Side-chain swaps in an antibody against a fungal reductase

A leucine, set beside a proline in a loop, marked the site where both chains of an antibody Fv met 3-oxoacyl-[acyl-carrier-protein] reductase from Moniliophthora roreri. All structures and binding effects described here were computed, not measured.

Target: MSESGIALVTGAGQGIGRAIAIQLARDGFDVALNDIPLNSDKLNAVCEEVKSIGRKSAMFLGDVSAEEDVKAMVEGVVKEWGELNVMVANAGIAKYAPITESTPPTLPLFYLPRR

Starting antibody: VH: EVQLVESGGGLIQPGGSLRLSCAASGLTLDNKYMSWVRQAPGKGLEWVSVIVDEEQINYADSVKGRFTISRDNSKNTLYLQMNSLRAEDTAVYYCARLGFASHSWGQGTLVTVSS VL: DIQMTQSPSSLSASVGDRVTITCQASQDIFKALNWYQQKPGKAPKLLIYDASRLKTGVPSRFSGSGSGTDFTFTISSLQPEDIATYYCQQLYGKKWTFGQGTRLEIK

In silico complex, binder last:
């Protein structure tokens, strides 16, 4: 059972996305991890890292530049884990911290509030 | 609506070369992973190659060293350069966006390698 | 390389029957698996992605389940228009592979 809630991190297989996923796990979140299928091996390594911290984790593959993939991914997390409290769009965090990574074309840069 | 239209197929002798093209509309190929998949007459589907960018390219072992996937973003066109063609390369070649929720295929172009 | 073994290679069933096709991966691919339908002379059509997610517009009689190495595709009540060849495909890592296909006929 998560103490802080359930988070989804996009682009989580490497770089800033990976670092955020690991920190959220240390903060007590169960962490759903997204990347494109080509990065699924790197993403699985992050998944195992989150589990080694003692939190629940799973991969939700998809391309965040495609709205349909994002909707399916969010629906999947909610269906499998019951809720989603925080969504970290890696591109959204880069907008606030002047470093830019991939950006979904149709999704605003934000996270889902806990409520 | 996404449309993928392959061209450049035809009859070629063993050892010859062909370049296939895939013109995309309704989908911007830049920074998107794209694939070639082939199907020999009466046989199953065989994944051939995928490209995300110039540093992230993968090939099936059966074509590695002979085929080169590439993309021209200014023309929104995917290419497959096929060299040292063999009879076993005879197939319909499909251009495909092999996403999850986001997914599309072209109609295919036939390549026949025969003496 | 990850090999996908699909069973059976061909199948005959009656309209209204429950049809089951399986795929086995040579290693853990988690849920990175798609199911396709292909009719003669046509490009493949995605039915199921991520092992169990129904593609928008696909009839609900189609379903998928499984994770890891063992995956199942089901048609709950076979219809005449379901005559096709069905393929699984894994999308884990850098090289993606298809199962050899299952030809489905109605009889």
């Amino acid at each position: 059972m998560s103490e802080s809630g359930i988070a989804l991190v996009t682009g989580a297989g490497q770089g800033i996305g990976r670092a955020i996923a690991i920190q959220l796990a240390r903060d007590g979140f169960d962490v759903a991890l997204n990347d494109i299928p080509l990065n699924s091996d790197k993403l699985n390594a992050v998944c195992e890292e989150v589990k080694s911290i003692g939190r629940k984790s799973a991969m939700f593959l998809g391309d965040v530049s495609a709205e349909e993939d994002v909707k399916a991914m969010v629906e999947g997390v909610v269906k499998e884990w019951g809720e989603l409290n925080v969504m970290v769009a890696n591109a959204g965090i880069a907008k606030y911290a002047p470093i830019t990574e991939s950006t979904p074309p149709t999704l605003p840069l934000f996270y889902l509030p806990r409520r | 609506e996404v449309q993928l239209v392959e061209s450049g197929g035809g009859l070629i002798q063993p050892g010859g070369s062909l370049r296939l093209s895939c013109a995309a509309s309704g989908l911007t190929l830049d920074n998107k992973y794209m694939s070639w998949v082939r199907q020999a007459p009466g046989k199953g589907l065989e994944w051939v190659s995928v490209i995300v960018d110039e540093e992230q390219i993968n090939y099936a072992d059966s074509v590695k060293g002979r085929f080169t996937i590439s993309r021209d973003n200014s023309k929104n066109t995917l290419y497959l350069q096929m060299n040292s063609l063999r009879a076993e390369d005879t197939a319909v070649y499909y251009c495909a966006r092999l996403g999850f929720a986001s997914h599309s295929w072209g109609q295919g172009t036939l390549v026949t390698v025969s003496s | 390389d990850i090999q996908m073994t699909q069973s059976p290679s061909s199948l005959s069933a009656s309209v209204g029957d429950r049809v089951t096709i399986t795929c086995q991966a040579s290693q853990d691919i988690f849920k990175a698996l798609n199911w396709y339908q292909q009719k003669p002379g046509k490009a493949p059509k995605l039915l199921i992605y991520d092992a169990s997610r129904l593609k928008t517009g696909v009839p609900s009689r189609f379903s998928g389940s499984g994770s890891g190495t063992d995956f199942t595709f089901t048609i709950s009540s076979l219809q005449p228009e379901d005559i096709a060849t069905y393929y699984c495909q894994q999308l884990y890592g850098k090289k993606w592979t298809f199962g050899q296909g299952t030809r489905l006929e109605i009889k």

H: and L: denote the antibody's heavy and light chains, each numbered sequentially, and unprefixed residues belong to the target. Initially, both chains gathered around P37 and L38, while CDR-H3 reached the acidic D63 and D69. Each mutant was compared with the parent sequence, the best design so far.

The first mutant, L:Y49E with L:K94M, lost on predicted affinity. In CDR-L3, methionine rested against L38 but gave up the lysine's hydrogen bond to that backbone. In the framework, glutamate abandoned the tyrosine's contact with A72. Either loss could have been responsible.

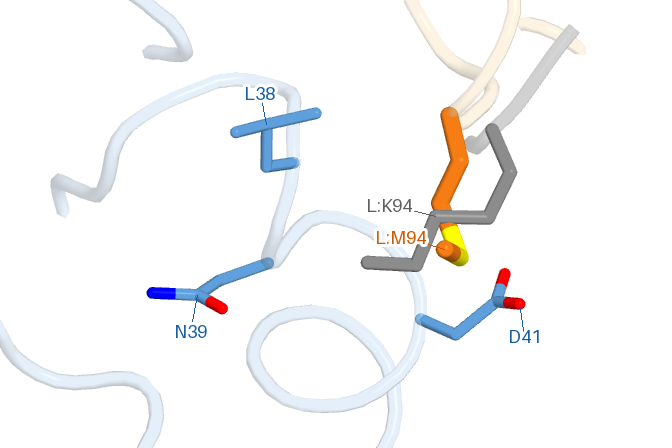
L:K94M beside L38, N39 and D41, with the old side chain gray, the new one orange and target residues blue. Each close-up shows one of several predicted models, with close polar atoms joined by dashes; a bond that most other predictions lack is treated as absent in the text.

Together, H:V52H, H:F100D and H:S102K were expected to weaken binding greatly. The valine had touched L38, the phenylalanine P37 and L61, and the serine backbone D69. No reliable complex emerged, so repulsion between the new aspartate and the acidic site remained conjecture.

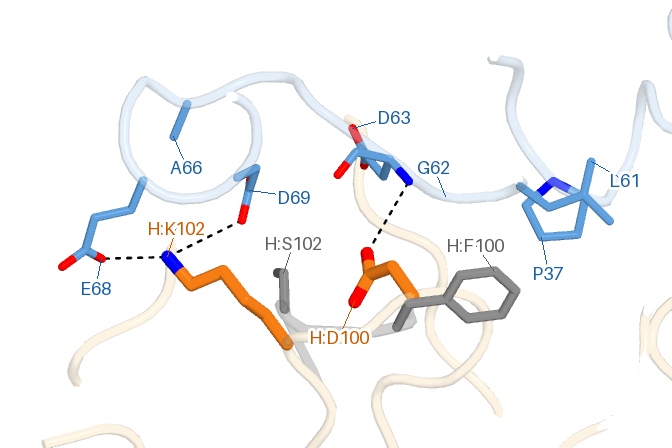
H:F100D and H:S102K with P37, L61, D63 and D69.

After H:Y33P in CDR-H1, the modelled interface was less stable. The tyrosine had covered I36, P37 and L38, whereas proline only grazed I36, and H:V50 lost L38. Proline probably lacked the reach to span this loop.

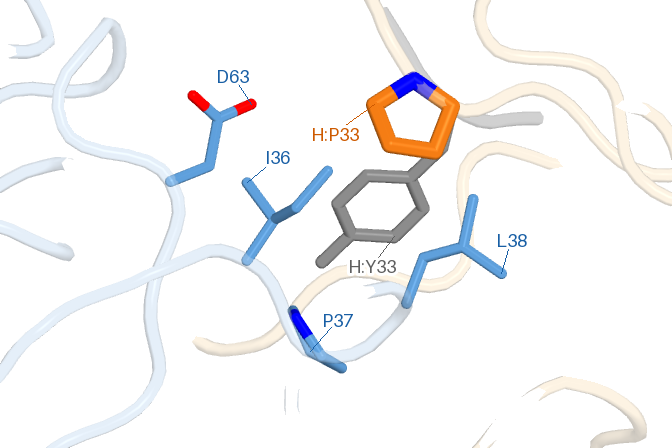
H:Y33P beside I36, P37 and L38.

The H:F100I, H:S102P mutant lost heavily on predicted affinity and could not be placed reliably. Isoleucine removed the ring that had met P37 and L61. Proline, lacking an amide hydrogen, may have broken the backbone bond to D69.

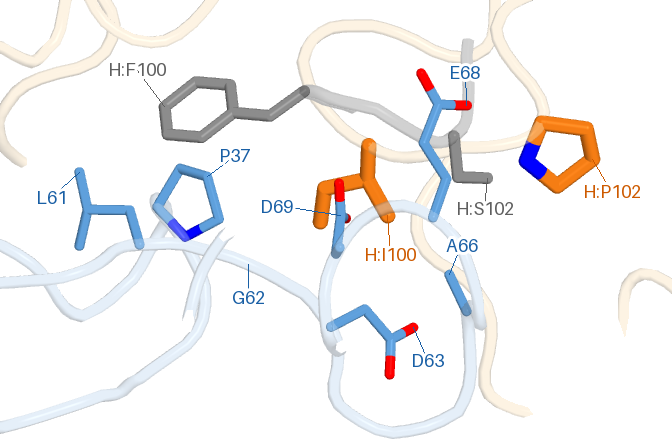
H:F100I and H:S102P with P37, L61 and D69.

H:Q56K in CDR-H2 was expected to strengthen binding. Where glutamine had merely brushed N39, the longer lysine donated a hydrogen bond to it. L:G93 also gained a backbone bond with P37, and L:K94 no longer lay near the like-charged K42, both of which may have helped. The swap joined the parent sequence.

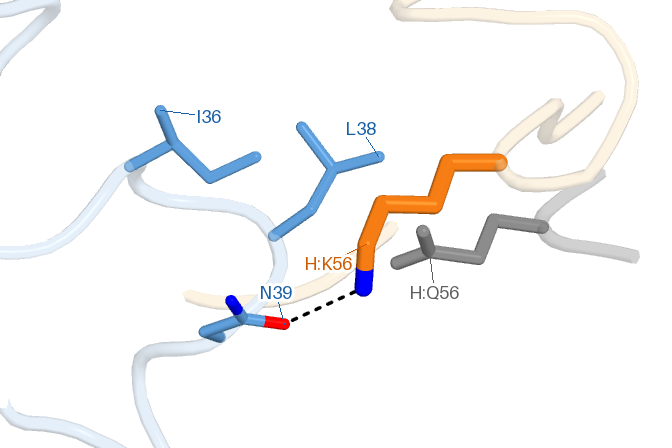
H:Q56K near I36, L38 and N39.

With L:Y92H in CDR-L3, the computed interface was less stable. Histidine still touched S40 and hydrogen-bonded to D41, and even added a bond to S40, so local contacts did not explain the result. Farther away, H:F100 lost G62 and L:Y49 lost A72.

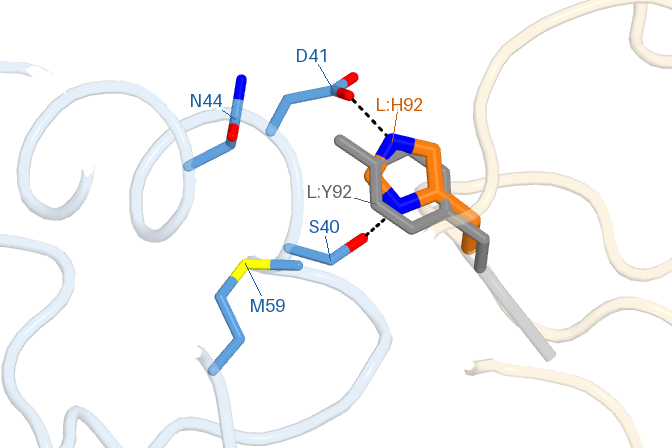
L:Y92H with S40, D41, N44 and M59.

Against the parent sequence, H:S102G lost on predicted affinity. The backbone bond to D69 survived, but the H:K56 bond to N39 disappeared, as did packing of H:V50 on L38 and H:R97 on D63. Glycine may have made CDR-H3 too flexible.

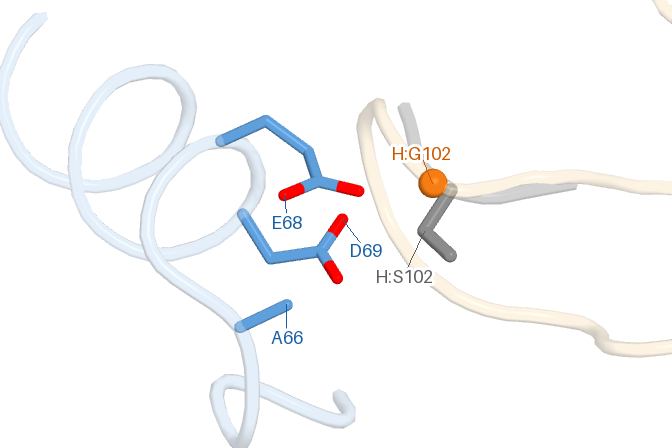
H:S102G near A66, E68 and D69.

Pairing H:N31Q with H:Y33E was expected to leave binding about unchanged, and neither was kept. H:N31 had only skimmed D63 and S65, and glutamine found no lasting partner. Glutamate lay along I36, P37 and L38 and hydrogen-bonded to the L38 backbone, suggesting that an aromatic ring was not essential there.

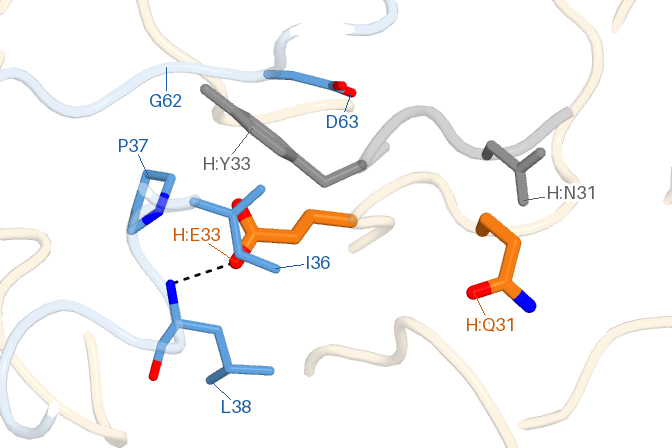
H:Y33E and H:N31Q with I36, P37, L38 and D63.

After L:F30I in CDR-L1, the modelled interface was less stable. Isoleucine touched N44 and M59 as phenylalanine had, but L:Y49 lost A72 and the salt bridge from L:R53 to E75 broke. Exchanging a flat ring for a branched side chain perhaps shifted the light chain.

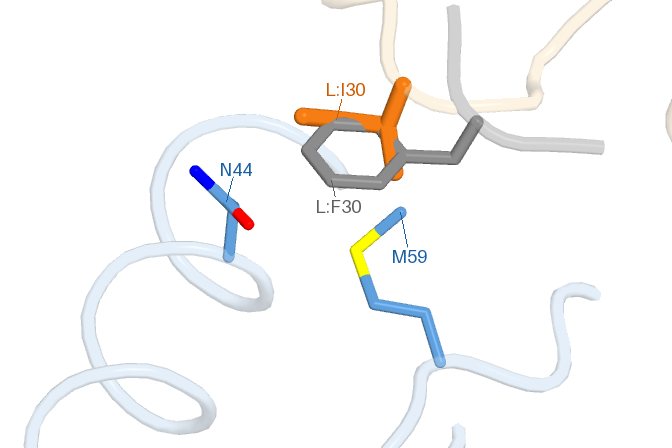
L:F30I beside N44 and M59.

The H:K32P, L:Y92F mutant lost by a wide margin on predicted affinity. Proline pressed against D63, which lysine had scarcely reached. Phenylalanine, lacking the hydroxyl, gave up the bond to D41 but bonded to S40 through its backbone. H:R97 stopped packing against D63, possibly because proline distorted neighboring CDR-H1, although neither swap was tested alone.

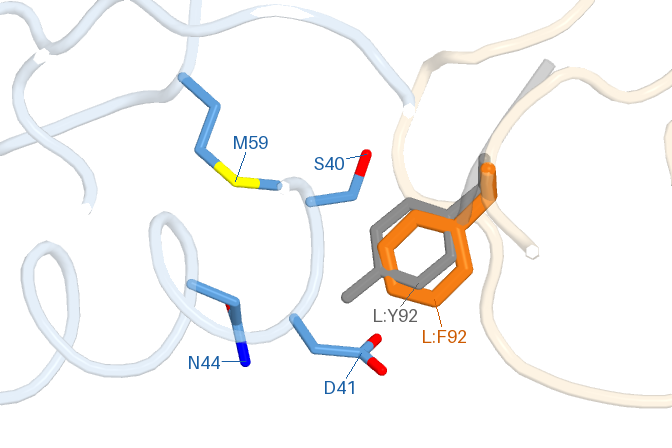
L:Y92F with S40, D41, N44 and M59.

Combining H:D53T, H:F100Y and L:Y92F was expected to strengthen binding, and all three entered the parent sequence. H:F100 had touched L61 and G62. Tyrosine now lay against G62, V64, D69, A72 and M73, with backbone bonds to D63 and D69, its hydroxyl-bearing ring plausibly suiting this partly polar surface. L:F92 reached the hydrophobic M59 and L61, while neither H:D53 nor H:T53 made lasting contact. Credit could not be divided, but L:Y92F was evidently tolerable, casting suspicion on H:K32P in the preceding mutant.

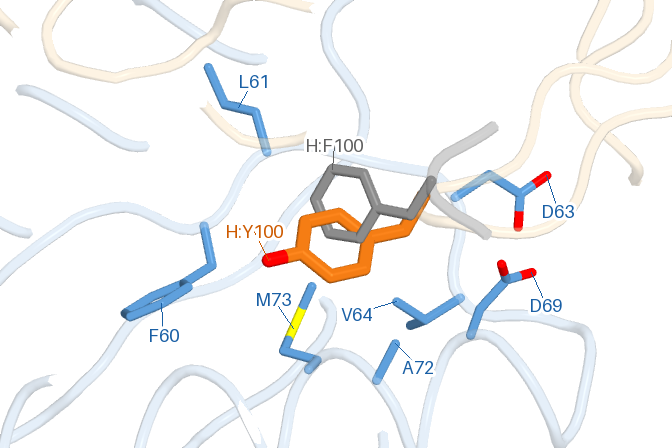
H:F100Y among L61, D63, V64, D69, A72 and M73.

With H:A101V and L:W96L, the computed interface was more stable, and both swaps were carried forward. Valine preserved alanine's backbone bond to D69 and added packing against E68, D69 and A72 on the target helix. Leucine settled against P37, which tryptophan by then hardly touched. Closer nonpolar fit apparently outweighed the loss of light-chain salt bridges to E68 and E75.

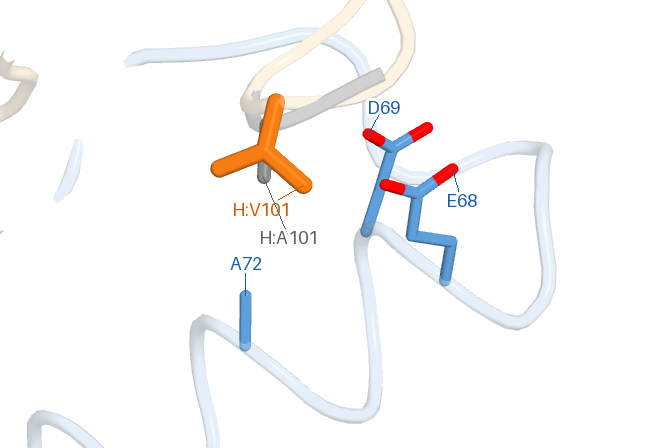
H:A101V beside E68, D69 and A72.

The mutant carrying H:N31S, H:Y33R and L:R53S lost on predicted affinity. Arginine retained I36 and D63 but surrendered the tyrosine's contact with P37 and backbone bond to D63, and H:R97 lost its salt bridge to D69. Both serines replaced residues with only glancing contacts, making H:Y33R a likely but unproven cause.

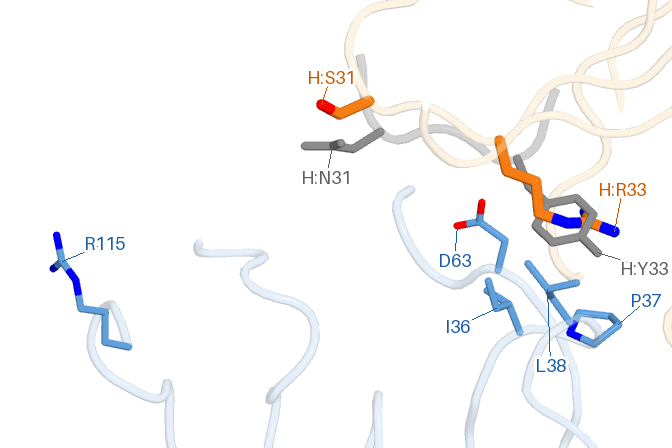
H:Y33R and H:N31S with I36, P37, D63 and R115.

Jointly, H:V50K, H:R97K and H:Y100D were expected to weaken binding severely, and no dependable structure resulted. In the parent sequence, valine had touched L38, arginine had formed salt bridges with D63 and D69, and tyrosine had spanned loop and helix. Placing a charge beside a leucine and an acid among acids was probably costly.

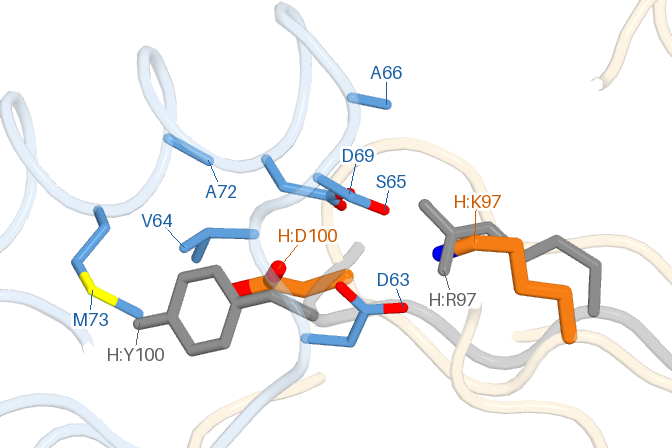
H:Y100D and H:R97K laid onto the parent pose, with D63, S65, D69 and M73.

After H:Y100V and L:K94T, the modelled interface was less stable. Threonine touched L38 as lysine had. Valine kept the backbone bonds to D63 and D69 but fell short of V64, A72 and M73, suggesting that those bonds could not substitute for the ring's packing.

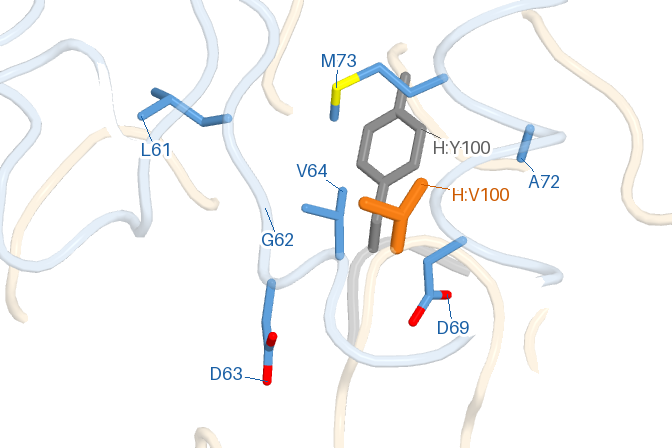
H:Y100V with D63, V64, D69, A72 and M73.

The L:Y49H, L:L91G mutant roughly tied on predicted affinity and was not retained. Histidine let go of A72, and glycine only grazed P37, where leucine had packed. The contacts did not explain why these losses cost so little.

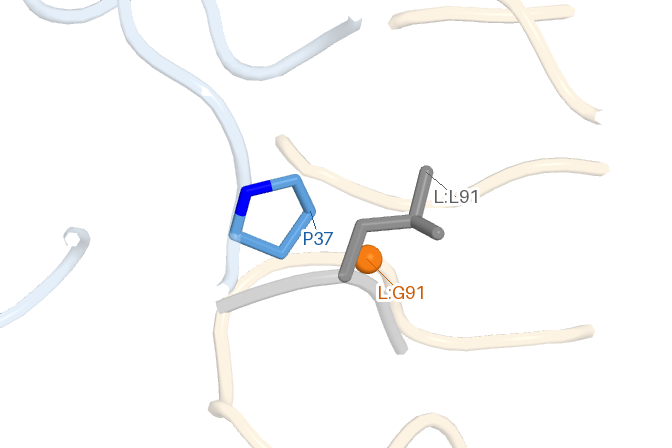
L:L91G beside P37.

The best design therefore carried H:D53T, H:Q56K, H:F100Y, H:A101V, L:Y92F and L:W96L. Its interface was modelled with confidence, and it was predicted to bind far better than the starting antibody.

Final antibody: VH: EVQLVESGGGLIQPGGSLRLSCAASGLTLDNKYMSWVRQAPGKGLEWVSVIVTEEKINYADSVKGRFTISRDNSKNTLYLQMNSLRAEDTAVYYCARLGYVSHSWGQGTLVTVSS VL: DIQMTQSPSSLSASVGDRVTITCQASQDIFKALNWYQQKPGKAPKLLIYDASRLKTGVPSRFSGSGSGTDFTFTISSLQPEDIATYYCQQLFGKKLTFGQGTRLEIK

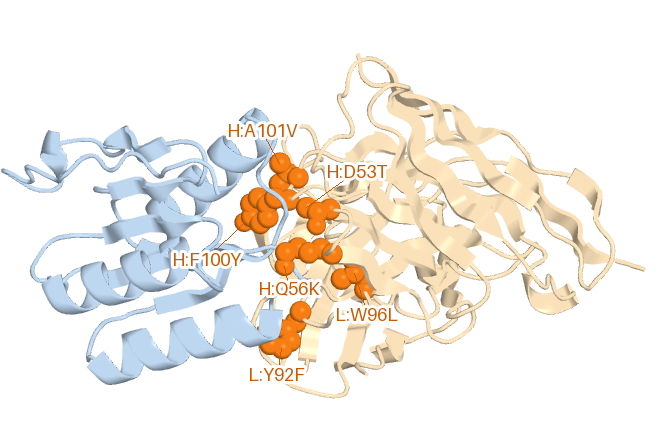
The final complex, with the target pale blue, the antibody pale orange and side chains that differed from the start as orange spheres.

Against this target, the predictions favored a CDR-H3 fitted to the acidic loop and helix. It offered arginine at H:97 for D63 and D69, a large aromatic at H:100 reaching V64, A72 and M73, a compact hydrophobe at H:101, and serine at H:102 bonding to D69. Around I36 to N39, they favored tyrosine at H:33, with glutamate a possible alternative, nonpolar side chains at H:50, H:52 and L:96, and lysine at H:56. Near N44 and M59, the preferred design placed phenylalanines at L:30 and L:92.

The predictions disfavored proline at H:33, glycine at H:102, isoleucine at L:30 and histidine at L:92, each tested alone. Combined swaps also argued, less directly, against aspartate or branched aliphatic residues at H:100, arginine at H:33, and proline at H:32 or H:102.